The target is a DUF306 domain-containing protein.

Target sequence: MKPLLALGLLAAALAGCAGKPVQLETERTYSVEWIGERPLIDNSHLTIILGEDGRAYGNAGCNHWFASYTRDGDKLSFSDAGSTRKMCAPALMEQENRFLQSLTTIERWDISPIDQLRLWPASGKPIRLWPDK

Starting antibody Fv, numbered sequentially along each chain: VH: EVQLVQSGAEVKKPGASVKVSCKASGYTFTEYLMHWVRQAPGQGLEWIGGIFPGNSFPFYRRKFQGRVTMTADTSTSTVYMELSSLRSEDTAVYYCAREDHDINALEYWGQGTLVTVSS VL: DVQVTQSPSSLSASVGDRVTITCRSSESIYEDPGFNTLSWYLHKPGKAPQLLIYEISNRLSGVPDRFSGSGSGTDFTLTISSLQPEDFATYYCQQSDNIRYTFGQGTKVEIK

A model of the two together, with the target as the first chain:
């Protein structure tokens, strides 16, 4: 909500925010809801943050993850992904591995009719995310 | 048994750069985040950024973006922090600290490196 | 960016006193693992900072049980139930937000 010219002014355009379509924002935390055809397991949280410097990172449920990313319009890709190596419950580890693998397949993003962020592979279902409250 | 040993104190002039090292031992270097935190005289602790040595992925506090570079050398288990365009307010003790991702906190700290920026 | 504010900035107390330090975050902290959390550190001059409490209320192994952490949402407290001579130090709360860290400005505890 604070994209208007508050303290710590985001570089959101001075007059450009009114009526603007929802967009993919840098330095914003997005929480994953679905990885392809599967929702997150209960009591797990996965996040994506796109840094302004071409670095992406977040939490993959058990471990921190990190990658490089590039964006050109609606094209989006991740590379050089890595994570810390903490061991958690098997279900969390399976989900984390699936999430990290899915990131490597992403080619573009869009915004759904309900204003949800979607990250799309070449084929199959997207990663679906909401910005944090 | 976890140890983080930092390079010695430095005196620099304004506009110069400084590179502080942090050699790690007692754990698998590539599996844990290493952070950098500083404390200027009379001030509190200030987080600068960090690096994941496993893929040499750095991340920086916005305030330092563009002036700081963090690198890791896995052959020597050493991380480096380089701060450029130094000014007097960069005078501080600089610490490396390893995150323990089981607890999401900084359990192990280096001994600190005093960097003094003066004319 | 998360902002973290401590209160008070300093205090004086006697050995045996109960000491309470508060920490307020500009954003709510959820309990969910690995998302974000709050920790407490002790720092003495000439020494490296020392972790005391992680994930709001968990004492690190070896930390005396007179130290306790509590809180939820945006408000958090470190309590020292019976202050000892070795407890004079500056105390910091620190919020993690994924891999990013923010320290409070510190609370200096002085022993009378």
């Amino acid at each position: 909500m604070k994209p208007l010219l508050a303290l710590g002014l985001l570089a959101a355009a001075l007059a450009g925010c009114a009526g603007k379509p929802v967009q993919l924002e840098t330095e914003r935390t997005y929480s994953v809801e679905w990885i392809g055809e599967r929702p997150l397991i209960d009591n797990s949280h996965l996040t994506i943050i796109l840094g302004e410097d071409g670095r992406a990172y977040g939490n993959a449920g058990c471990n921190h993850w990190f990658a490089s990313y590039t964006r050109d319009g609606d094209k989006l890709s991740f590379s050089d992904a890595g994570s810390t190596r903490k061991m958690c419950a098997p279900a969390l580890m399976e989900q984390e591995n699936r999430f990290l693998q899915s990131l490597t397949t992403i080619e573009r993003w869009d915004i759904s009719p309900i204003d949800q962020l979607r990250l799309w592979p070449a084929s199959g279902k997207p990663i679906r995310l909401w910005p944090d409250k | 048994e976890v140890q983080l040993v930092q390079s010695g104190a430095e005196v620099k002039k304004p506009g110069a750069s400084v590179k502080v090292s942090c050699k790690a031992s007692g754990y698998t270097f590539t599996e844990y985040l290493m952070h950098w935190v500083r404390q200027a005289p009379g001030q509190g602790l200030e987080w600068i950024g960090g690096i994941f040595p496993g893929n040499s992925f750095p991340f920086y506090r916005r305030k330092f973006q563009g002036r700081v570079t963090m690198t890791a050398d896995t052959s020597t288990s050493t991380v480096y922090m380089e701060l450029s365009s130094l000014r007097s307010e960069d005078t501080a003790v600089y610490y490396c600290a390893r995150e323990d991702h089981d607890i999401n906190a900084l359990e192990y700290w280096g001994q600190g490196t005093l960097v003094t920026v003066s004319s | 960016d998360v902002q973290v504010t401590q209160s008070p900035s300093s205090l004086s107390a006697s050995v045996g006193d109960r000491v309470t330090i508060t920490c307020r975050s500009s954003e709510s902290i959820y309990e969910d693992p690995g998302f974000n959390t709050l920790s407490w550190y002790l720092h003495k001059p000439g020494k490296a900072p020392q972790l005391l409490i992680y994930e709001i209320s968990n004492r690190l192994s070896g930390v005396p049980d007179r130290f306790s952490g509590s809180g939820s949402g945006t408000d958090f407290t470190l309590t020292i139930s019976s202050l000892q001579p070795e407890d004079f130090a500056t105390y910091y709360c620190q919020q993690s937000d994924n891999i990013r860290y923010t320290f409070g400005q510190g609370t200096k505890v002085e022993i009378k």

All structures and outcomes described here are computed, and none rests on a measurement.

## Light-chain G34H and N98M

In the starting design, the first reference, light-chain Gly34 grazes target Asn59, while light-chain Asn98 hydrogen-bonds to target Thr47 and rests against Ile49. When G34H and N98M are applied, binding is predicted to weaken. The variant cannot be placed reliably on the target, so the cause remains open.

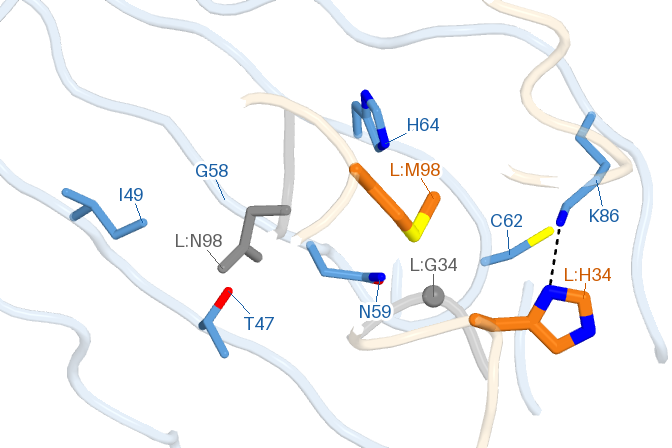
Light-chain G34H and N98M near target Thr47, Ile49 and Asn59, with old side chains gray, new ones orange and target residues blue. Dashes in these pictures mark polar contacts in a single prediction; a bond that most other predictions lack is treated as absent in the text.

## Heavy-chain F57I

Heavy-chain Phe57, in CDR-H2, lies against target Arg55, Ala56 and Phe66. As a result of F57I, predicted affinity increases, and this variant becomes the reference. The isoleucine exchanges target Ala56 for Ala67, and heavy-chain Phe59 now reaches target Phe66. The smaller side chain may let the loop settle more closely.

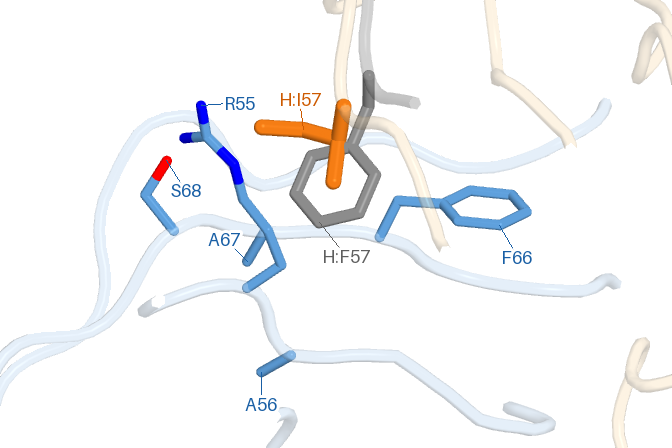
Heavy-chain F57I beside target Arg55, Ala56, Phe66 and Ala67.

## Light-chain F35T

Light-chain Phe35, in CDR-L1, leans on target His45. If F35T is made, binding is expected to be poorer. Threonine keeps that contact, and light-chain Asn98 gains packing against target Thr47, so the contacts do not explain the loss.

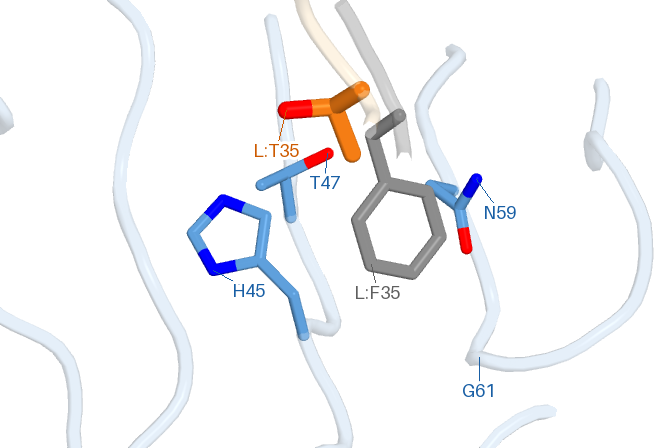
Light-chain F35T with target His45, Thr47 and Asn59.

## Light-chain P33N and I99L

Light-chain Pro33 brushes target His45, and light-chain Ile99, in CDR-L3, sits against target Tyr57, His64 and Phe66. After P33N and I99L, the binder shows a large predicted gain in affinity, and both mutations enter the reference.

The asparagine skims target Asn43, Ser44 and His45, while the leucine adds Gly58 to its aromatic partners. Heavy-chain Leu33 and Phe52 gain target Thr84 and Gly82, respectively, although some contacts disappear, including the hydrogen bond from heavy-chain Glu99 to target His64. Leucine may fit the aromatic patch better, but neither mutation can be credited alone.

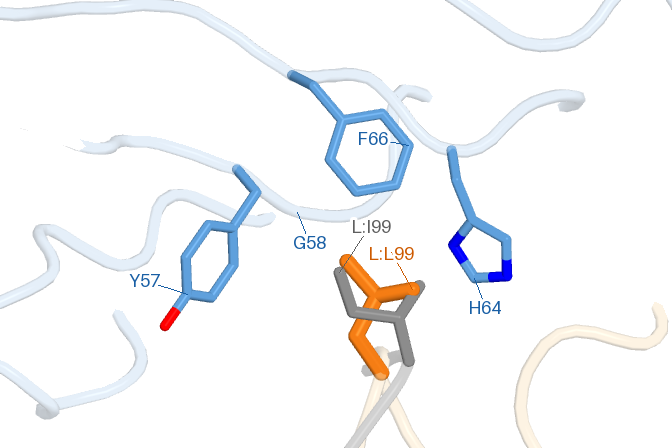
Light-chain I99L among target Tyr57, Gly58, His64 and Phe66.

## Heavy-chain I57F and light-chain E55D

Heavy-chain Ile57 contacts target Arg55, Phe66 and Ala67, and light-chain Glu55, in CDR-L2, just reaches target Lys86. With I57F and E55D in the binder, modelled binding is greatly worsened. The phenylalanine keeps the same partners, but the aspartate has no stable contact, and heavy-chain Leu33 and Asn55 lose interactions with target Phe66. The ring may displace its neighbors, consistent with the earlier gain from F57I, though E55D could contribute.

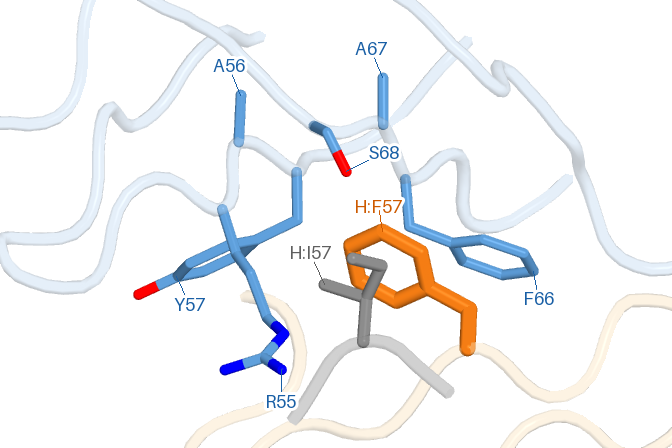
Heavy-chain I57F beside target Arg55, Phe66 and Ala67.

## Heavy-chain F59Y

Heavy-chain Phe59, in CDR-H2, lies against target Tyr57 and Phe66. The computed verdict on F59Y is sharply reduced binding. Tyrosine retains both partners, while light-chain Phe35 and Asn98 lose packing with target Asn63 and Thr47, respectively. The added hydroxyl may be poorly accommodated among the rings and shift the interface.

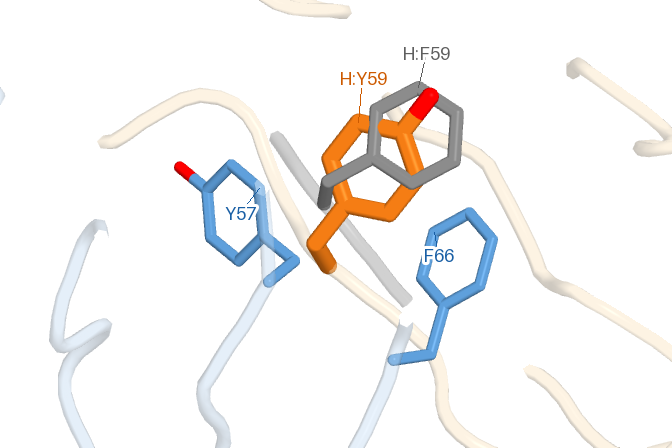
Heavy-chain F59Y with target Tyr57 and Phe66.

## Light-chain E27Y

Light-chain Glu27, in CDR-L1, has no lasting contact with the target. When E27Y is applied, predicted binding persists essentially unchanged, and the reference is retained. The tyrosine meets target Lys133, and light-chain Arg100 gains a hydrogen bond to target Thr29. Contact with a terminal, probably mobile lysine may be worth little.

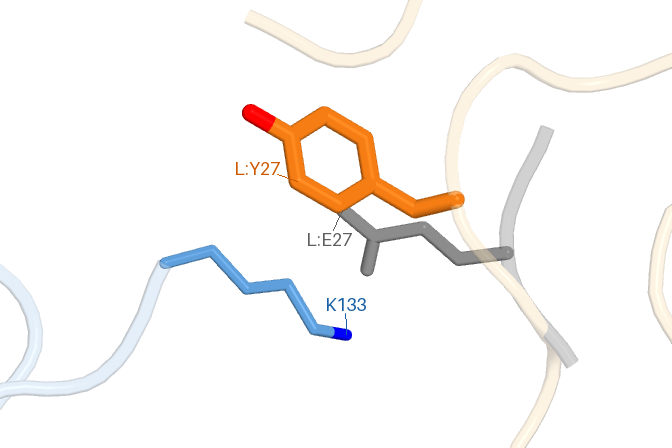
Light-chain E27Y near target Lys133.

## Heavy-chain F59V

Valine replaces heavy-chain Phe59, which spans target Tyr57 and Phe66. If F59V is made, binding is expected to be much poorer. The valine reaches only target Tyr57, and heavy-chain packing against target Gly82 and Thr84 is lost. Together with F59Y, this suggests that the site needs both the reach of a ring and a nonpolar tip.

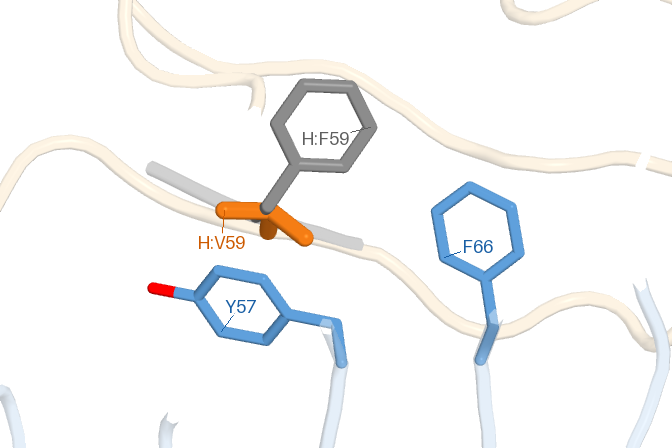
Heavy-chain F59V with target Tyr57 and Phe66.

## Light-chain G34P

Light-chain Gly34, in CDR-L1, makes no consistent target contact in the reference. After G34P, the binder shows a predicted gain in affinity and becomes the new reference. The proline only brushes target His45, so direct contact explains little. Because proline restricts the backbone where glycine leaves it flexible, it may hold the loop in a shape suited to binding.

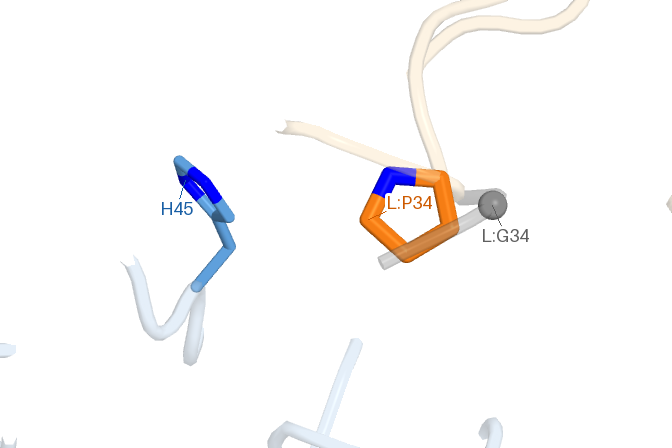
Light-chain G34P near target His45.

## Heavy-chain N104R and light-chain R100W

Heavy-chain Asn104, in CDR-H3, grazes target Lys86, and light-chain Arg100, in CDR-L3, forms a salt bridge with target Glu27. With N104R and R100W in the binder, modelled binding is worsened. The new arginine hydrogen-bonds to the backbone of target Cys62 but lies close to Lys86, while the tryptophan trades the salt bridge for contact with target Ile49. Charge repulsion, the lost ion pair or both could be responsible.

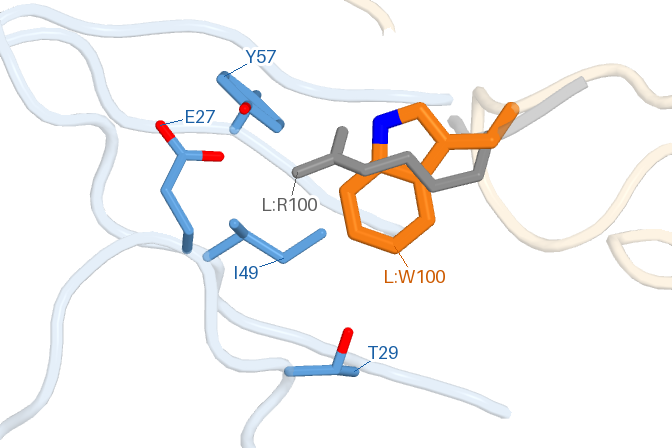
Light-chain R100W with target Glu27, Thr29, Ile49 and Tyr57.

## Heavy-chain E99N

Heavy-chain Glu99, in CDR-H3, now makes only marginal contact with target His64. The computed verdict on E99N is greatly reduced binding. The asparagine touches that histidine just as lightly, and light-chain Leu99 loses target Gly58. These small changes do not account for so large an effect; the negative charge may matter to the loop or its surroundings.

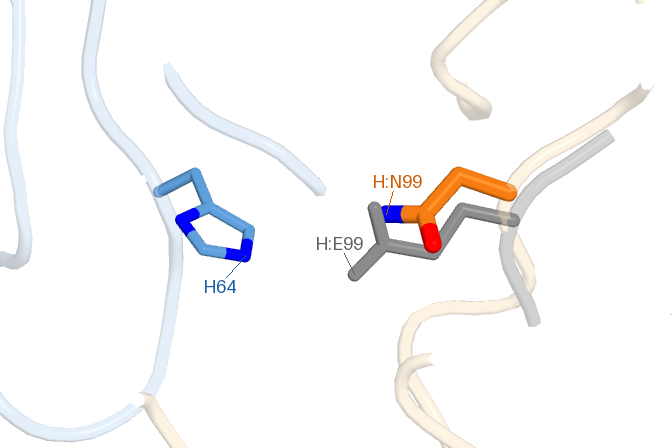
Heavy-chain E99N near target His64.

## Heavy-chain H101N and light-chain F35I

Heavy-chain His101, in CDR-H3, engages target Lys86 through packing and a backbone hydrogen bond. Light-chain Phe35 by now covers target Asn59 and Gly61 through His64. When H101N and F35I are applied, binding is predicted to weaken markedly. The asparagine merely skims target Thr84 through Lys86, and the isoleucine keeps only Asn59 and His64. Both rings probably supply useful surface, but their shares cannot be separated.

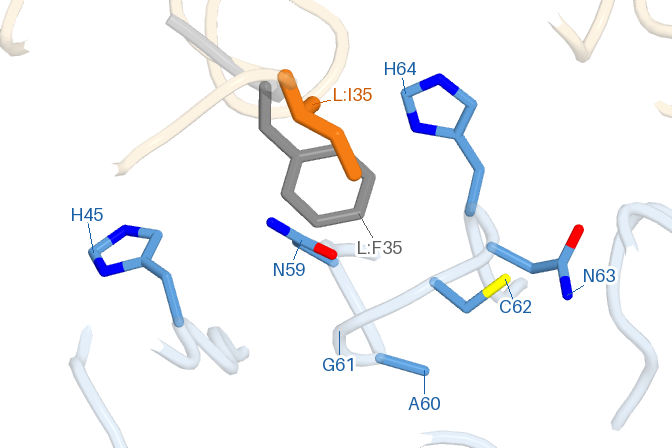
Light-chain F35I beside target Asn59 through His64.

## Heavy-chain F52V and I57D

In CDR-H2, heavy-chain Phe52 covers target Phe66 and Gly82 through Thr84, while heavy-chain Ile57 meets target Arg55, Phe66 and Ala67. As a result of F52V and I57D, predicted affinity decreases steeply. No dependable model of the complex emerges, leaving the new contacts unknown. Removing a ring and placing a charge beside target Phe66 could each disrupt hydrophobic packing.

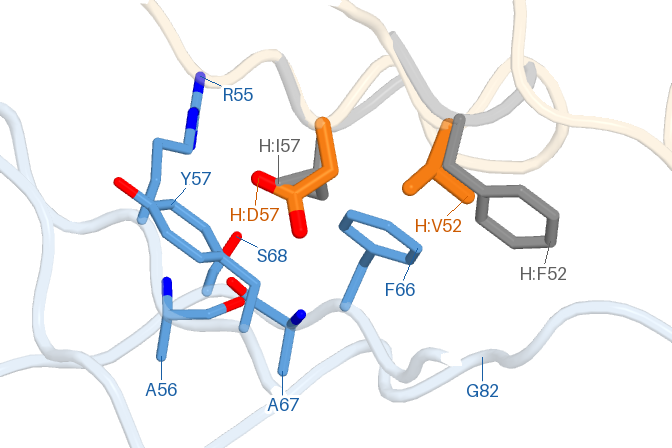
Heavy-chain F52V and I57D, laid onto the reference pose, with target Arg55, Phe66, Ala67 and Gly82.

## Light-chain F35H and L99N

Light-chain Phe35 lies over target Asn59 and Gly61 through His64, and light-chain Leu99 contacts target Tyr57, Gly58, His64 and Phe66. If F35H and L99N are made, binding is expected to be far poorer. The histidine hydrogen-bonds to target Asn59 and the Gly61 backbone, and the asparagine to target His64, but both pack less extensively. The new polar bonds apparently fail to repay the lost nonpolar contact.

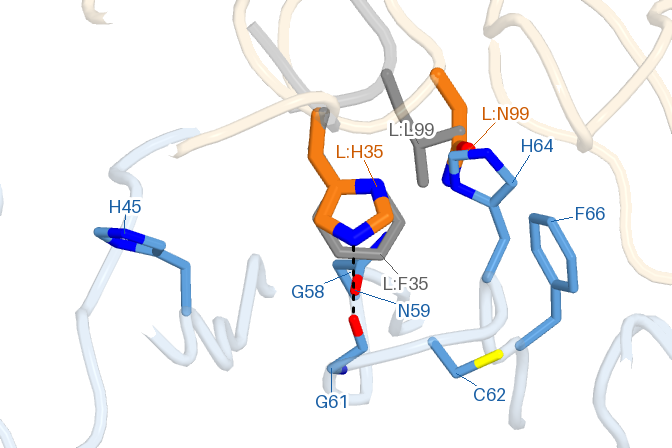
Light-chain F35H and L99N with target Asn59, Gly61, His64 and Phe66.

## Heavy-chain N55I

Heavy-chain Asn55, in CDR-H2, hydrogen-bonds to the target backbone at Phe66 and Asp80. After N55I, the binder shows a large predicted loss in affinity relative to the reference. Isoleucine rests on target Phe66 and Gly82, while other heavy-chain contacts with target Gly82, Thr84 and Arg85 fall away. The asparagine probably anchors this region through bonds that a hydrocarbon side chain cannot form.

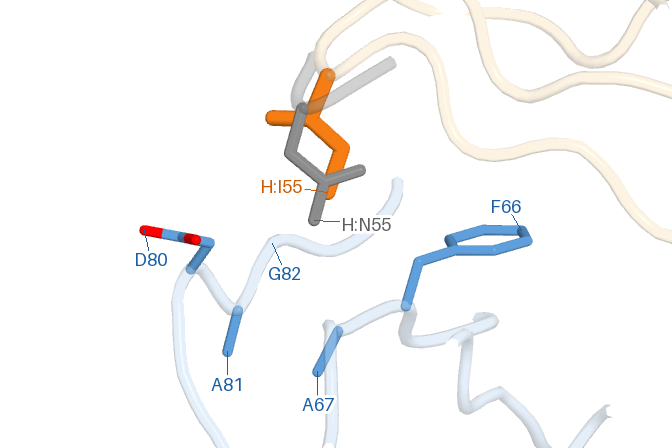
Heavy-chain N55I near target Phe66, Asp80 and Gly82.

## Light-chain L99T

Light-chain Leu99 sits among target Tyr57, Gly58, His64 and Phe66. The computed verdict on L99T is strongly reduced binding. Threonine retains only target His64, and a restored hydrogen bond from heavy-chain Glu99 to that residue does not compensate. A short, polar side chain seems unable to span this aromatic patch, as L99N also suggests.

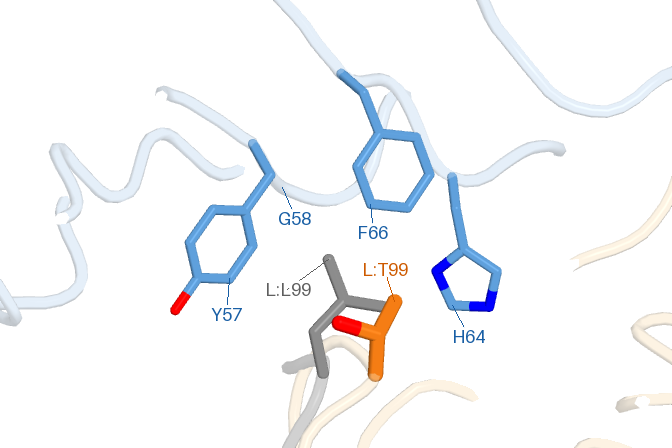
Light-chain L99T among target Tyr57, Gly58, His64 and Phe66.

## What the predictions favor

The best design carries heavy-chain F57I and light-chain P33N, G34P and I99L. Its interface is modelled with confidence, and its predicted binding is far better than that of the start.

Final sequence: VH: EVQLVQSGAEVKKPGASVKVSCKASGYTFTEYLMHWVRQAPGQGLEWIGGIFPGNSIPFYRRKFQGRVTMTADTSTSTVYMELSSLRSEDTAVYYCAREDHDINALEYWGQGTLVTVSS VL: DVQVTQSPSSLSASVGDRVTITCRSSESIYEDNPFNTLSWYLHKPGKAPQLLIYEISNRLSGVPDRFSGSGSGTDFTLTISSLQPEDFATYYCQQSDNLRYTFGQGTKVEIK

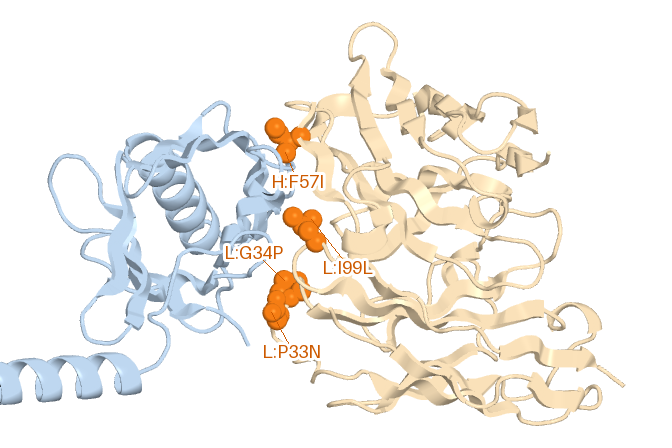
The final complex, with the target pale blue, the binder pale orange and side chains that differ from the start as orange spheres.

The predictions favor closely fitted nonpolar side chains around target Tyr57, His64 and Phe66: leucine at light-chain 99, isoleucine at heavy-chain 57 and phenylalanine at heavy-chain 59. Heavy-chain Leu33 and Phe52 extend this surface toward target Thr84, light-chain Phe35 covers the target loop at Gly61 through Asn63, and heavy-chain His101 meets target Lys86. Of these, the heavy-chain positions are less firmly established, since none is varied alone.

Around this core, the models prefer asparagine at heavy-chain 55 to bond with the target backbone, glutamate at heavy-chain 99 and proline at light-chain 34. They probably also favor arginine at light-chain 100, opposite target Glu27. They disfavor shortening the core's leucine or rings, making the core polar even in return for hydrogen bonds and, more tentatively, placing a positive charge beside target Lys86.